# Varying a minibinder against mosquito juvenile hormone binding protein

The target is a hemolymph juvenile hormone binding protein from Culicoidea, the mosquitoes and their relatives.

Target sequence, possibly a single domain: MKRQAAVLLFTVAATLSIGYAAKFPDSFSRCNQEDGQCLLDAITATFRNFYKGVPEIGLVPLDPLRIDKMDIIQGDGPINIELNFRKVDLLGFREAKIKKANGFTANPTKMEMNMLVPVASLIGGYKINGKVLILPIQGEGASNMTMVNCDITLRWIGKLVERSGKQFYQVDKFKVNFDTTRFIMNFTNLFNGDKALGDNMNVFLNDNWTDILKELKPAIASAFTQIFEAVVSNVFNKVPYSELYRA

The site includes Pro78 and Ile79, a nonpolar stretch of strand and loop from Val132 to Pro136, and a mostly helical region from Asp194 to Glu215. The binder has 63 residues and meets this surface with two helices.

Starting binder: NKIEIIRELKRGFERAERETIRAIKDHRHNHHYSRHRRRRLLTKLRWARLMIGFLDYVLADAA

Predicted starting complex, target first:
């Protein structure tokens, strides 16, 4: 019997920010519509230069991107686990390079962004409970999940909606896909602190990372979809769409 | 004894490996052959073997 992935409510911890202006700061480069290379460069520069966030436009800090709670739930197949993250930081996005950005047109519907993050890391507290076939697994401690050459594709659909005489882009559906050349994992205090089981499980996870990722990839992608949707939507909800480009 | 518990777990996965191999052979001649079921059985077999390997790491370390 298959279970649908549970709908997870993800909360991105953001500094409370009181923004007044609907306008882009003058320090930002803005592109003419459909100037693809300019857009790639502008978004890349945003990660490089404004990774600490820009409250005026609803951009939360991107590196570290603080996540109060994130759950990876896998219940179909040989691995049956719930992996609960608390107070974790997503690191590495200041080095992101945008390779594709499409759909930022006058009448937007679909948008896509592709980026390469040389090293992306999720670091903080974890709790795991479940089993791998007949082997019970449990643990609670510190975690590090790192992906090398992380290739991330964000795709979403939406529409312009009018509020107070201005048009805003409202995100409807959001999807995250990713790939990587190396998945590195470390979980402390596995098996209630049994050092022989825990240390060898960490060695095993890293020796067999491709099998681990194959089983967990849909659940990982699902967990990050909600986080990245919130980050992207926060900007679109605060800045009128006409301000995102130079007509 | 912890080592004996781990050896018993390993024997459990070895039984799962043998049963899964038998199920794959039986499914090959089934009137209702399914590529989906074959893939699930191969995945189960792969993971039984991976768990045997993990427990071998633990047993070698305890020596």

Both the structures and the outcomes here come from comparing computer predictions, and nothing is measured. Each trial alters the best design so far, called the reference, and is judged against it.

## Helix 2 and its surroundings

Problem: In trial 1, binder Ala48 only grazes target Leu133. True or false: changing alanine 48 to lysine strengthens predicted binding?

Solution: False; predicted binding gets far weaker, and the variant has no reliable placement on the target. A long, charged side chain probably fits poorly beside the nonpolar leucine. The starting design remains the reference.

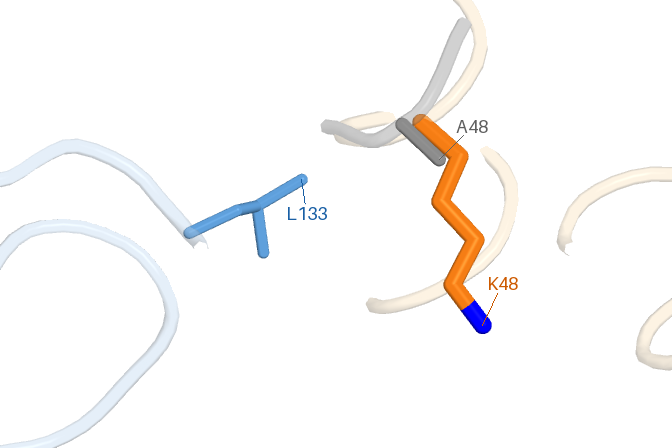
Alanine 48 to lysine beside target Leu133, with the old side chain gray, the new one orange and the target blue. Only one of the repeated predictions is pictured each time, with dashes for its possible hydrogen bonds; only those that persist from model to model count as bonds in the text.

Problem: Binder Trp47 lies against target Pro78, Ile79, Val132, Asp211, Ile212 and Glu215, while Asn30, in a binder loop, makes no lasting contact. What does trial 2, asparagine 30 to histidine with tryptophan 47 to isoleucine, do to the modelled strength of the complex?

Solution: Nothing notable, so neither change is kept. Ile47 touches target Pro78, Ile79, Leu133 and Glu215, and binder Arg46 moves its salt bridge from Asp211 to Glu215. A smaller hydrophobic side chain seems able to serve here.

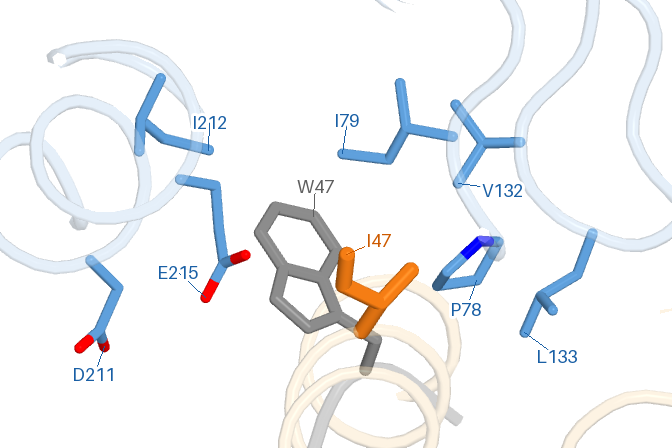
Tryptophan 47 to isoleucine among target Pro78, Ile79, Val132, Leu133, Asp211, Ile212 and Glu215.

Problem: Binder Gly12 brushes target Ile134, and binder Arg46 forms a salt bridge with target Asp211. Does trial 3, glycine 12 to methionine with arginine 46 to asparagine, impair predicted binding?

Solution: Yes, severely, and no dependable complex emerges. Losing the salt bridge is a plausible cause, since asparagine is short and neutral, but the methionine may contribute. Both changes are dropped.

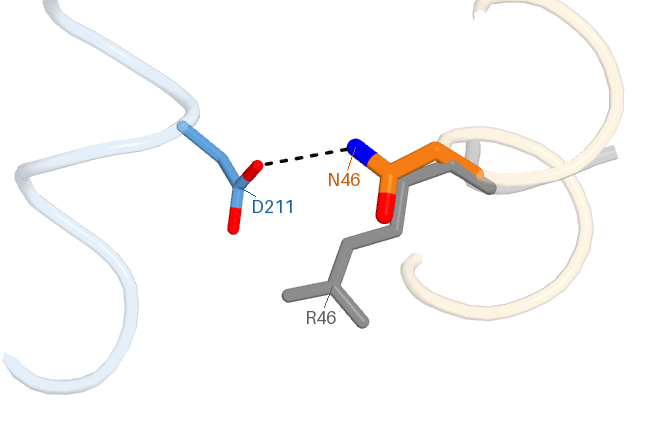
Arginine 46 to asparagine beside target Asp211.

Problem: Binder Leu50 rests on target Phe204, Asn208 and Asp211, whereas binder Arg40 has no regular partner. What happens to binding in trial 4, arginine 40 to glutamate with leucine 50 to valine?

Solution: It is predicted to drop sharply, leaving the binder's position uncertain. Valine may be too short to reach Phe204, and it favors helices less than leucine does, though the charge reversal could also matter. The reference stands.

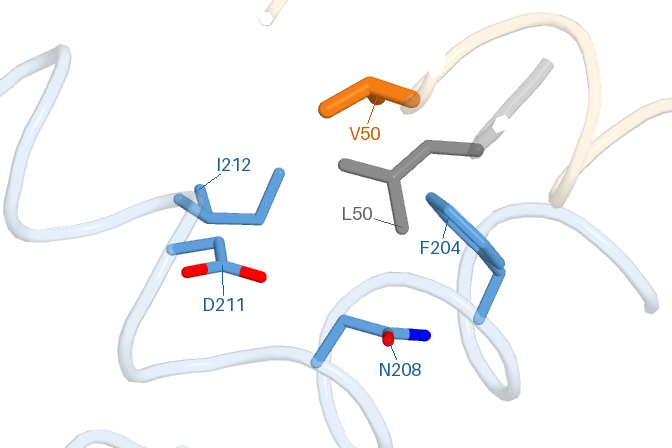
Leucine 50 to valine near target Phe204, Asn208, Asp211 and Ile212.

## Around target Leu133 to Pro136

Problem: Binder Leu9 lightly touches target Ile134 and Leu135, and binder Gly12 just reaches Ile134. Is trial 5, leucine 9 to tyrosine with glycine 12 to arginine, worth it?

Solution: Probably, yes. A gain in binding is predicted, and both changes enter the reference. Tyr9 covers target Ile134, Leu135 and Pro136, Arg12 leans on Ile134, and binder Met51 now meets Leu135. The larger side chains likely bury more of this nonpolar stretch, although neither can be credited alone.

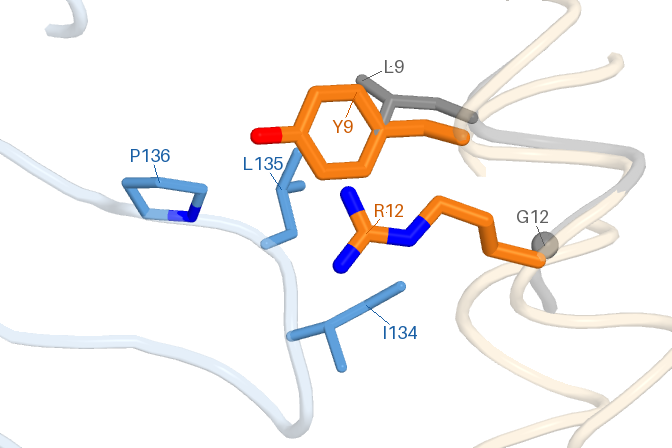
Leucine 9 to tyrosine and glycine 12 to arginine beside target Ile134, Leu135 and Pro136.

Problem: In trial 6, binder Met51 sits among target Val132, Leu135 and Phe204. True or false: changing methionine 51 to glutamate strengthens predicted binding?

Solution: False; computed binding is much weaker, with no convincing bound arrangement. Burying a carboxylate among these hydrophobic residues would probably strip away its water without offering a partner for the charge. Met51 stays.

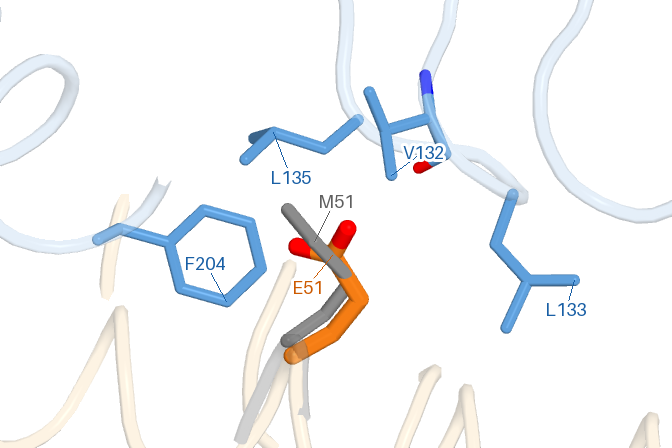
Methionine 51 to glutamate among target Val132, Leu133, Leu135 and Phe204.

Problem: Binder Lys44 skims target Leu133, and binder Asp61 hydrogen bonds to target Asn200. What does trial 7, lysine 44 to phenylalanine with aspartate 61 to glutamine, do to the modelled strength of the complex?

Solution: Very little, and the reference is unchanged. Phe44 settles against Leu133, while Gln61 loses the hydrogen bond and hardly meets Asn200. The effects may cancel, or each may be small.

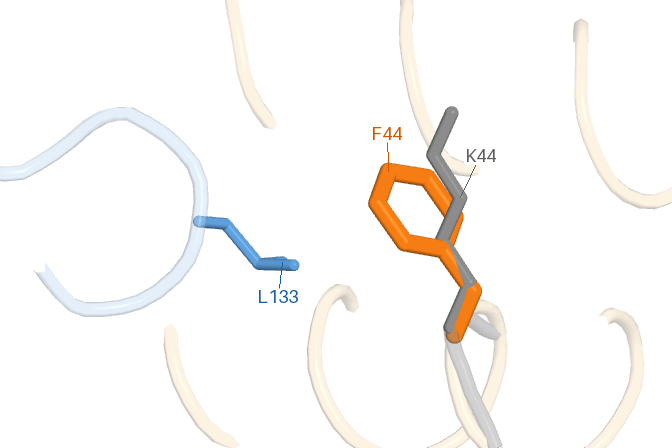
Lysine 44 to phenylalanine beside target Leu133.

## The target's helical face and nearby loops

Problem: Binder Arg12 contacts target Ile134, and binder Phe54 nestles among target Leu135, Leu197, Asn200, Met201 and Phe204. Does trial 8, arginine 12 to glycine with phenylalanine 54 to methionine, impair binding?

Solution: Yes, predicted binding is impaired, so neither change is kept. Met54 retains only Asn200 and Phe204, and Gly12 scarcely reaches Ile134, although binder Val58 picks up target Ala196. The ring probably fills this hollow better than methionine, but removing the arginine may account for some of the loss.

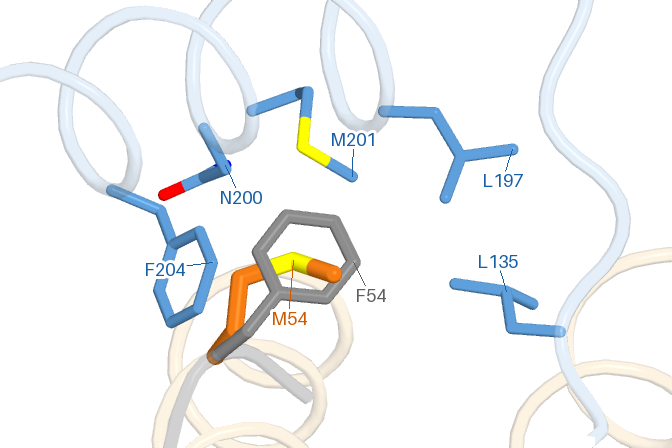
Phenylalanine 54 to methionine among target Leu135, Leu197, Asn200, Met201 and Phe204.

Problem: Binder Lys2 makes a salt bridge with target Asp194. What happens to binding in trial 9, the lysine 2 to histidine variant?

Solution: It is expected to stay put. His2 hydrogen bonds to Asp194 instead, suggesting that a polar contact is enough at this edge. The reference keeps lysine.

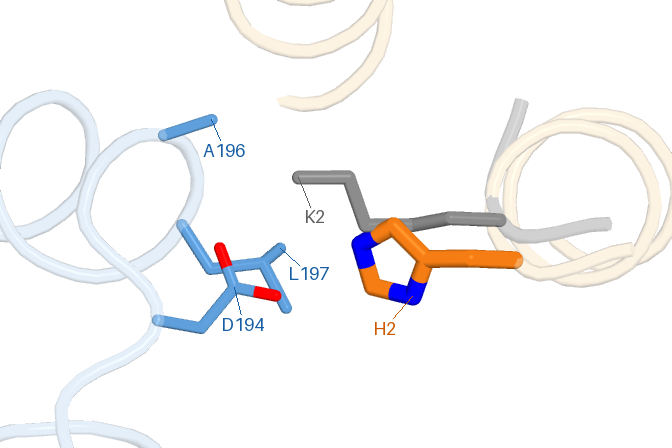
Lysine 2 to histidine near target Asp194, Ala196 and Leu197.

Problem: Binder Ala16, on helix 1, has no consistent contact with the target. Is trial 10, alanine 16 to leucine, worth it?

Solution: Probably, yes. Binding is predicted to improve, and Leu16 is carried forward. It reaches target Leu133, while binder Lys2 now also packs against Asp194. A bulkier hydrophobic residue than alanine appears to suit this spot, though the direct contact need not be the reason.

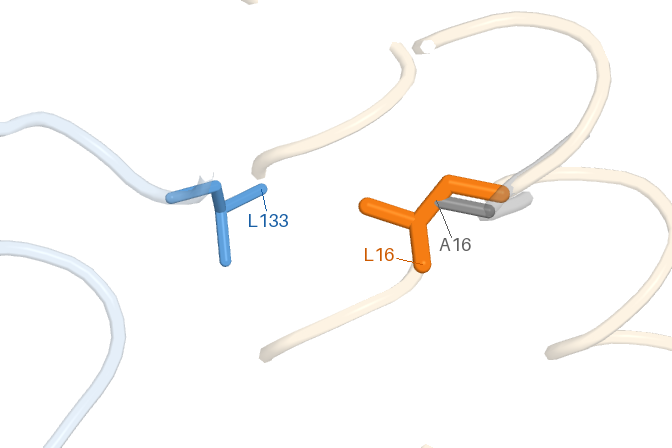
Alanine 16 to leucine beside target Leu133.

Problem: In trial 11, binder Phe13 lies across target Leu133, Ile134 and Leu135, and binder Val58 meets target Leu197 and Asn200. True or false: phenylalanine 13 to methionine with valine 58 to phenylalanine strengthens predicted binding?

Solution: False; predicted binding is essentially unchanged, and the reference holds. Met13 keeps Leu133 and Ile134, and Phe58 touches Ala196 and Leu197. Binder Leu55 and Tyr57 gain contacts, while Met51 and Phe54 lose some packing and Asp61 loses its hydrogen bond. These shifts may roughly balance.

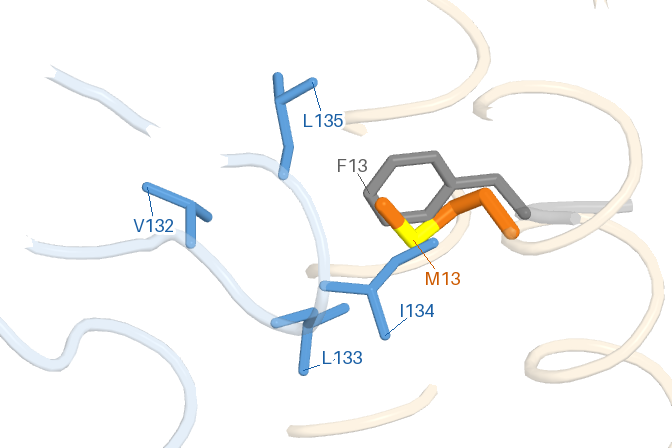
Phenylalanine 13 to methionine beside target Val132, Leu133, Ile134 and Leu135.

Problem: In the current reference, binder Tyr57 only brushes target Asn200. What does trial 12, tyrosine 57 to asparagine, do to the strength of the complex?

Solution: It is predicted to strengthen it, and Asn57 joins the reference. The new residue touches Asn200 just as faintly, so the contacts do not explain the gain.

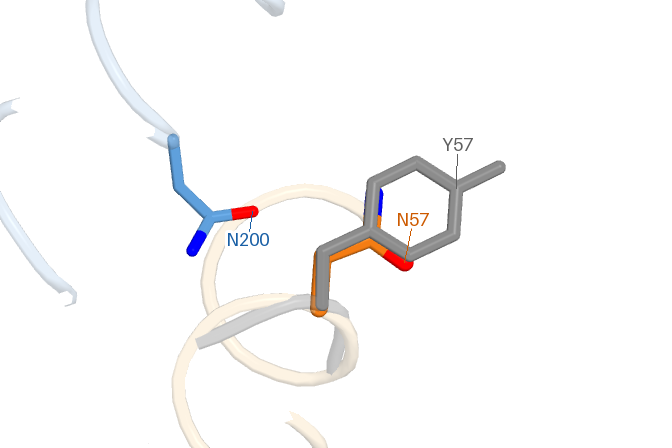
Tyrosine 57 to asparagine beside target Asn200.

## The target's acidic residues and nonpolar center

Problem: Binder Lys2 pairs with target Asp194, and binder Trp47 now contacts target Pro78, Ile79, Val132, Leu133, Phe204, Asp211, Ile212 and Glu215. Does trial 13, lysine 2 to arginine with tryptophan 47 to histidine, impair binding?

Solution: Yes, modelled binding is greatly impaired, and the variant is set aside. Arg2 preserves the salt bridge, but His47 holds only Pro78 and Leu133. Binder Thr43 also loses its packing against Pro78, as do Arg46 and Leu50 against Asp211. Since isoleucine is tolerated at position 47, histidine's polarity is a likelier problem than its size alone.

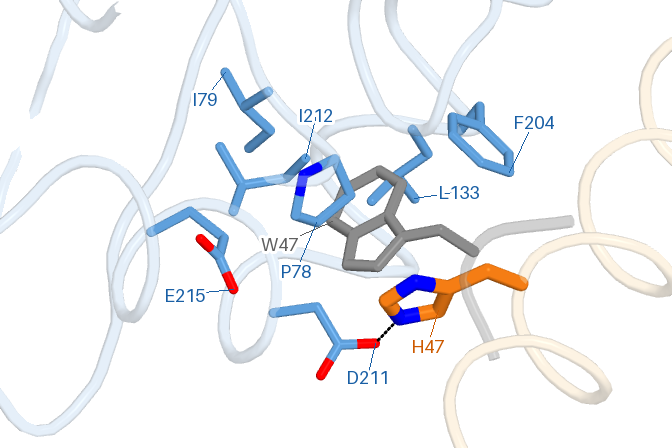
Tryptophan 47 to histidine among target Pro78, Ile79, Leu133, Phe204, Asp211, Ile212 and Glu215.

Problem: Binder Lys2 both packs against target Asp194 and pairs with its charge. What happens to binding in trial 14, lysine 2 to arginine alone?

Solution: It is predicted to hold steady, so Lys2 remains. Arg2 forms the same salt bridge, as expected of another long, positive side chain. This points to His47 as the source of the loss in trial 13.

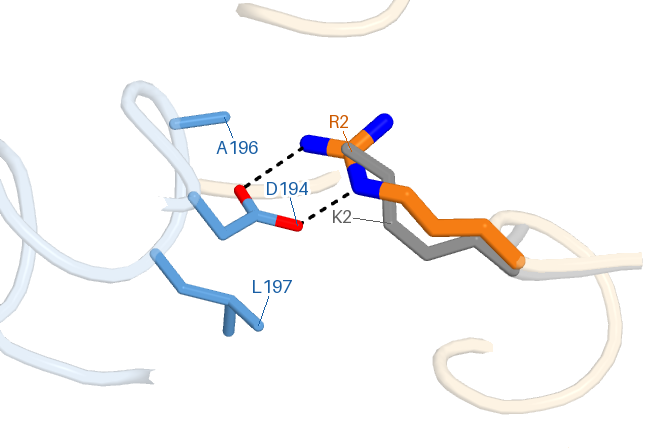
Lysine 2 to arginine near target Asp194, Ala196 and Leu197.

Problem: Binder Leu50 presses on target Phe204 and Asp211, and binder Phe54 on target Leu135, Leu197, Asn200, Met201 and Phe204. Is trial 15, leucine 50 to methionine with phenylalanine 54 to serine, worth it?

Solution: Probably not; binding is predicted to fall steeply, and the binder cannot be placed with confidence. Small, polar serine likely leaves the hydrophobic hollow unfilled, although the effect of Met50 is not separated out. Neither change is kept.

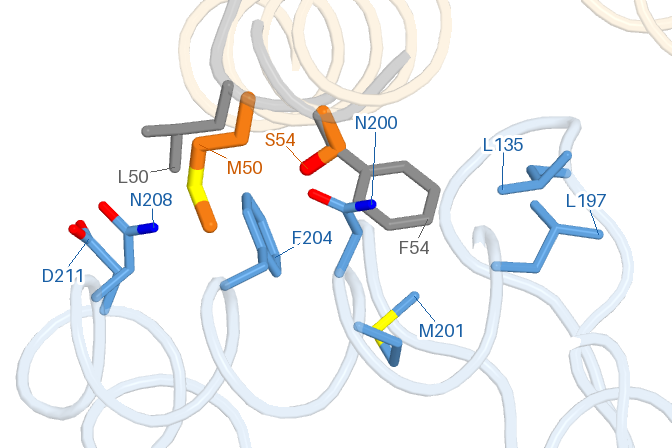
Leucine 50 to methionine and phenylalanine 54 to serine, overlaid on the reference pose, near target Leu135, Leu197, Met201, Phe204 and Asp211.

Problem: Binder Leu16 rests on target Leu133, and binder Asn57 grazes target Asn200. True or false: trial 16, leucine 16 to valine with asparagine 57 to serine, strengthens predicted binding?

Solution: False; computed binding is about the same, and the reference stays. Val16 makes no persistent contact, and Ser57 still only grazes Asn200. Direct packing between position 16 and Leu133 therefore seems dispensable, unless serine offsets its loss.

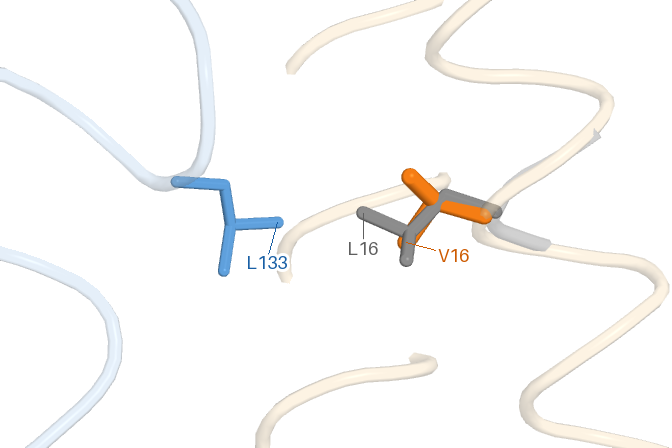
Leucine 16 to valine beside target Leu133.

## The whole interface

The best design is the variant from trial 12, whose predicted binding is far better than that of the start and whose interface is modelled with confidence. It carries leucine 9 to tyrosine, glycine 12 to arginine, alanine 16 to leucine and tyrosine 57 to asparagine.

Final binder: NKIEIIREYKRRFERLERETIRAIKDHRHNHHYSRHRRRRLLTKLRWARLMIGFLDNVLADAA

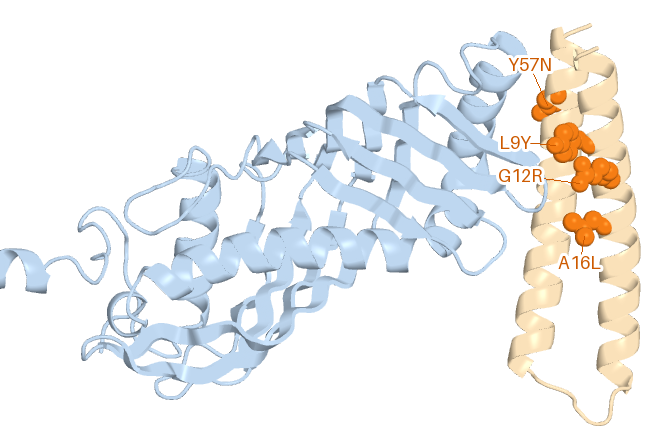
The final complex, with the target pale blue, the binder pale orange and side chains that differ from the start as orange spheres.

The predictions favor a hydrophobic face on binder helix 2, with Trp47, Leu50, Met51 and Phe54 gathered around target Phe204. Position 47 accepts tryptophan or isoleucine, and position 51 prefers methionine to an acid. Leu50, Phe54 and the Arg46 salt bridge look worth preserving, though that evidence comes from paired changes.

On helix 1, the predictions favor substantial side chains along target Leu133 to Pro136: Tyr9 together with Arg12, phenylalanine or perhaps methionine at 13, and leucine or perhaps valine at 16. The edges are more forgiving. Lysine, arginine or histidine at binder position 2 can partner target Asp194, and a small polar residue suits position 57.

The predictions argue against charged or polar side chains facing the nonpolar center, most clearly lysine at binder position 48, glutamate at 51 and histidine at 47, and probably serine at 54.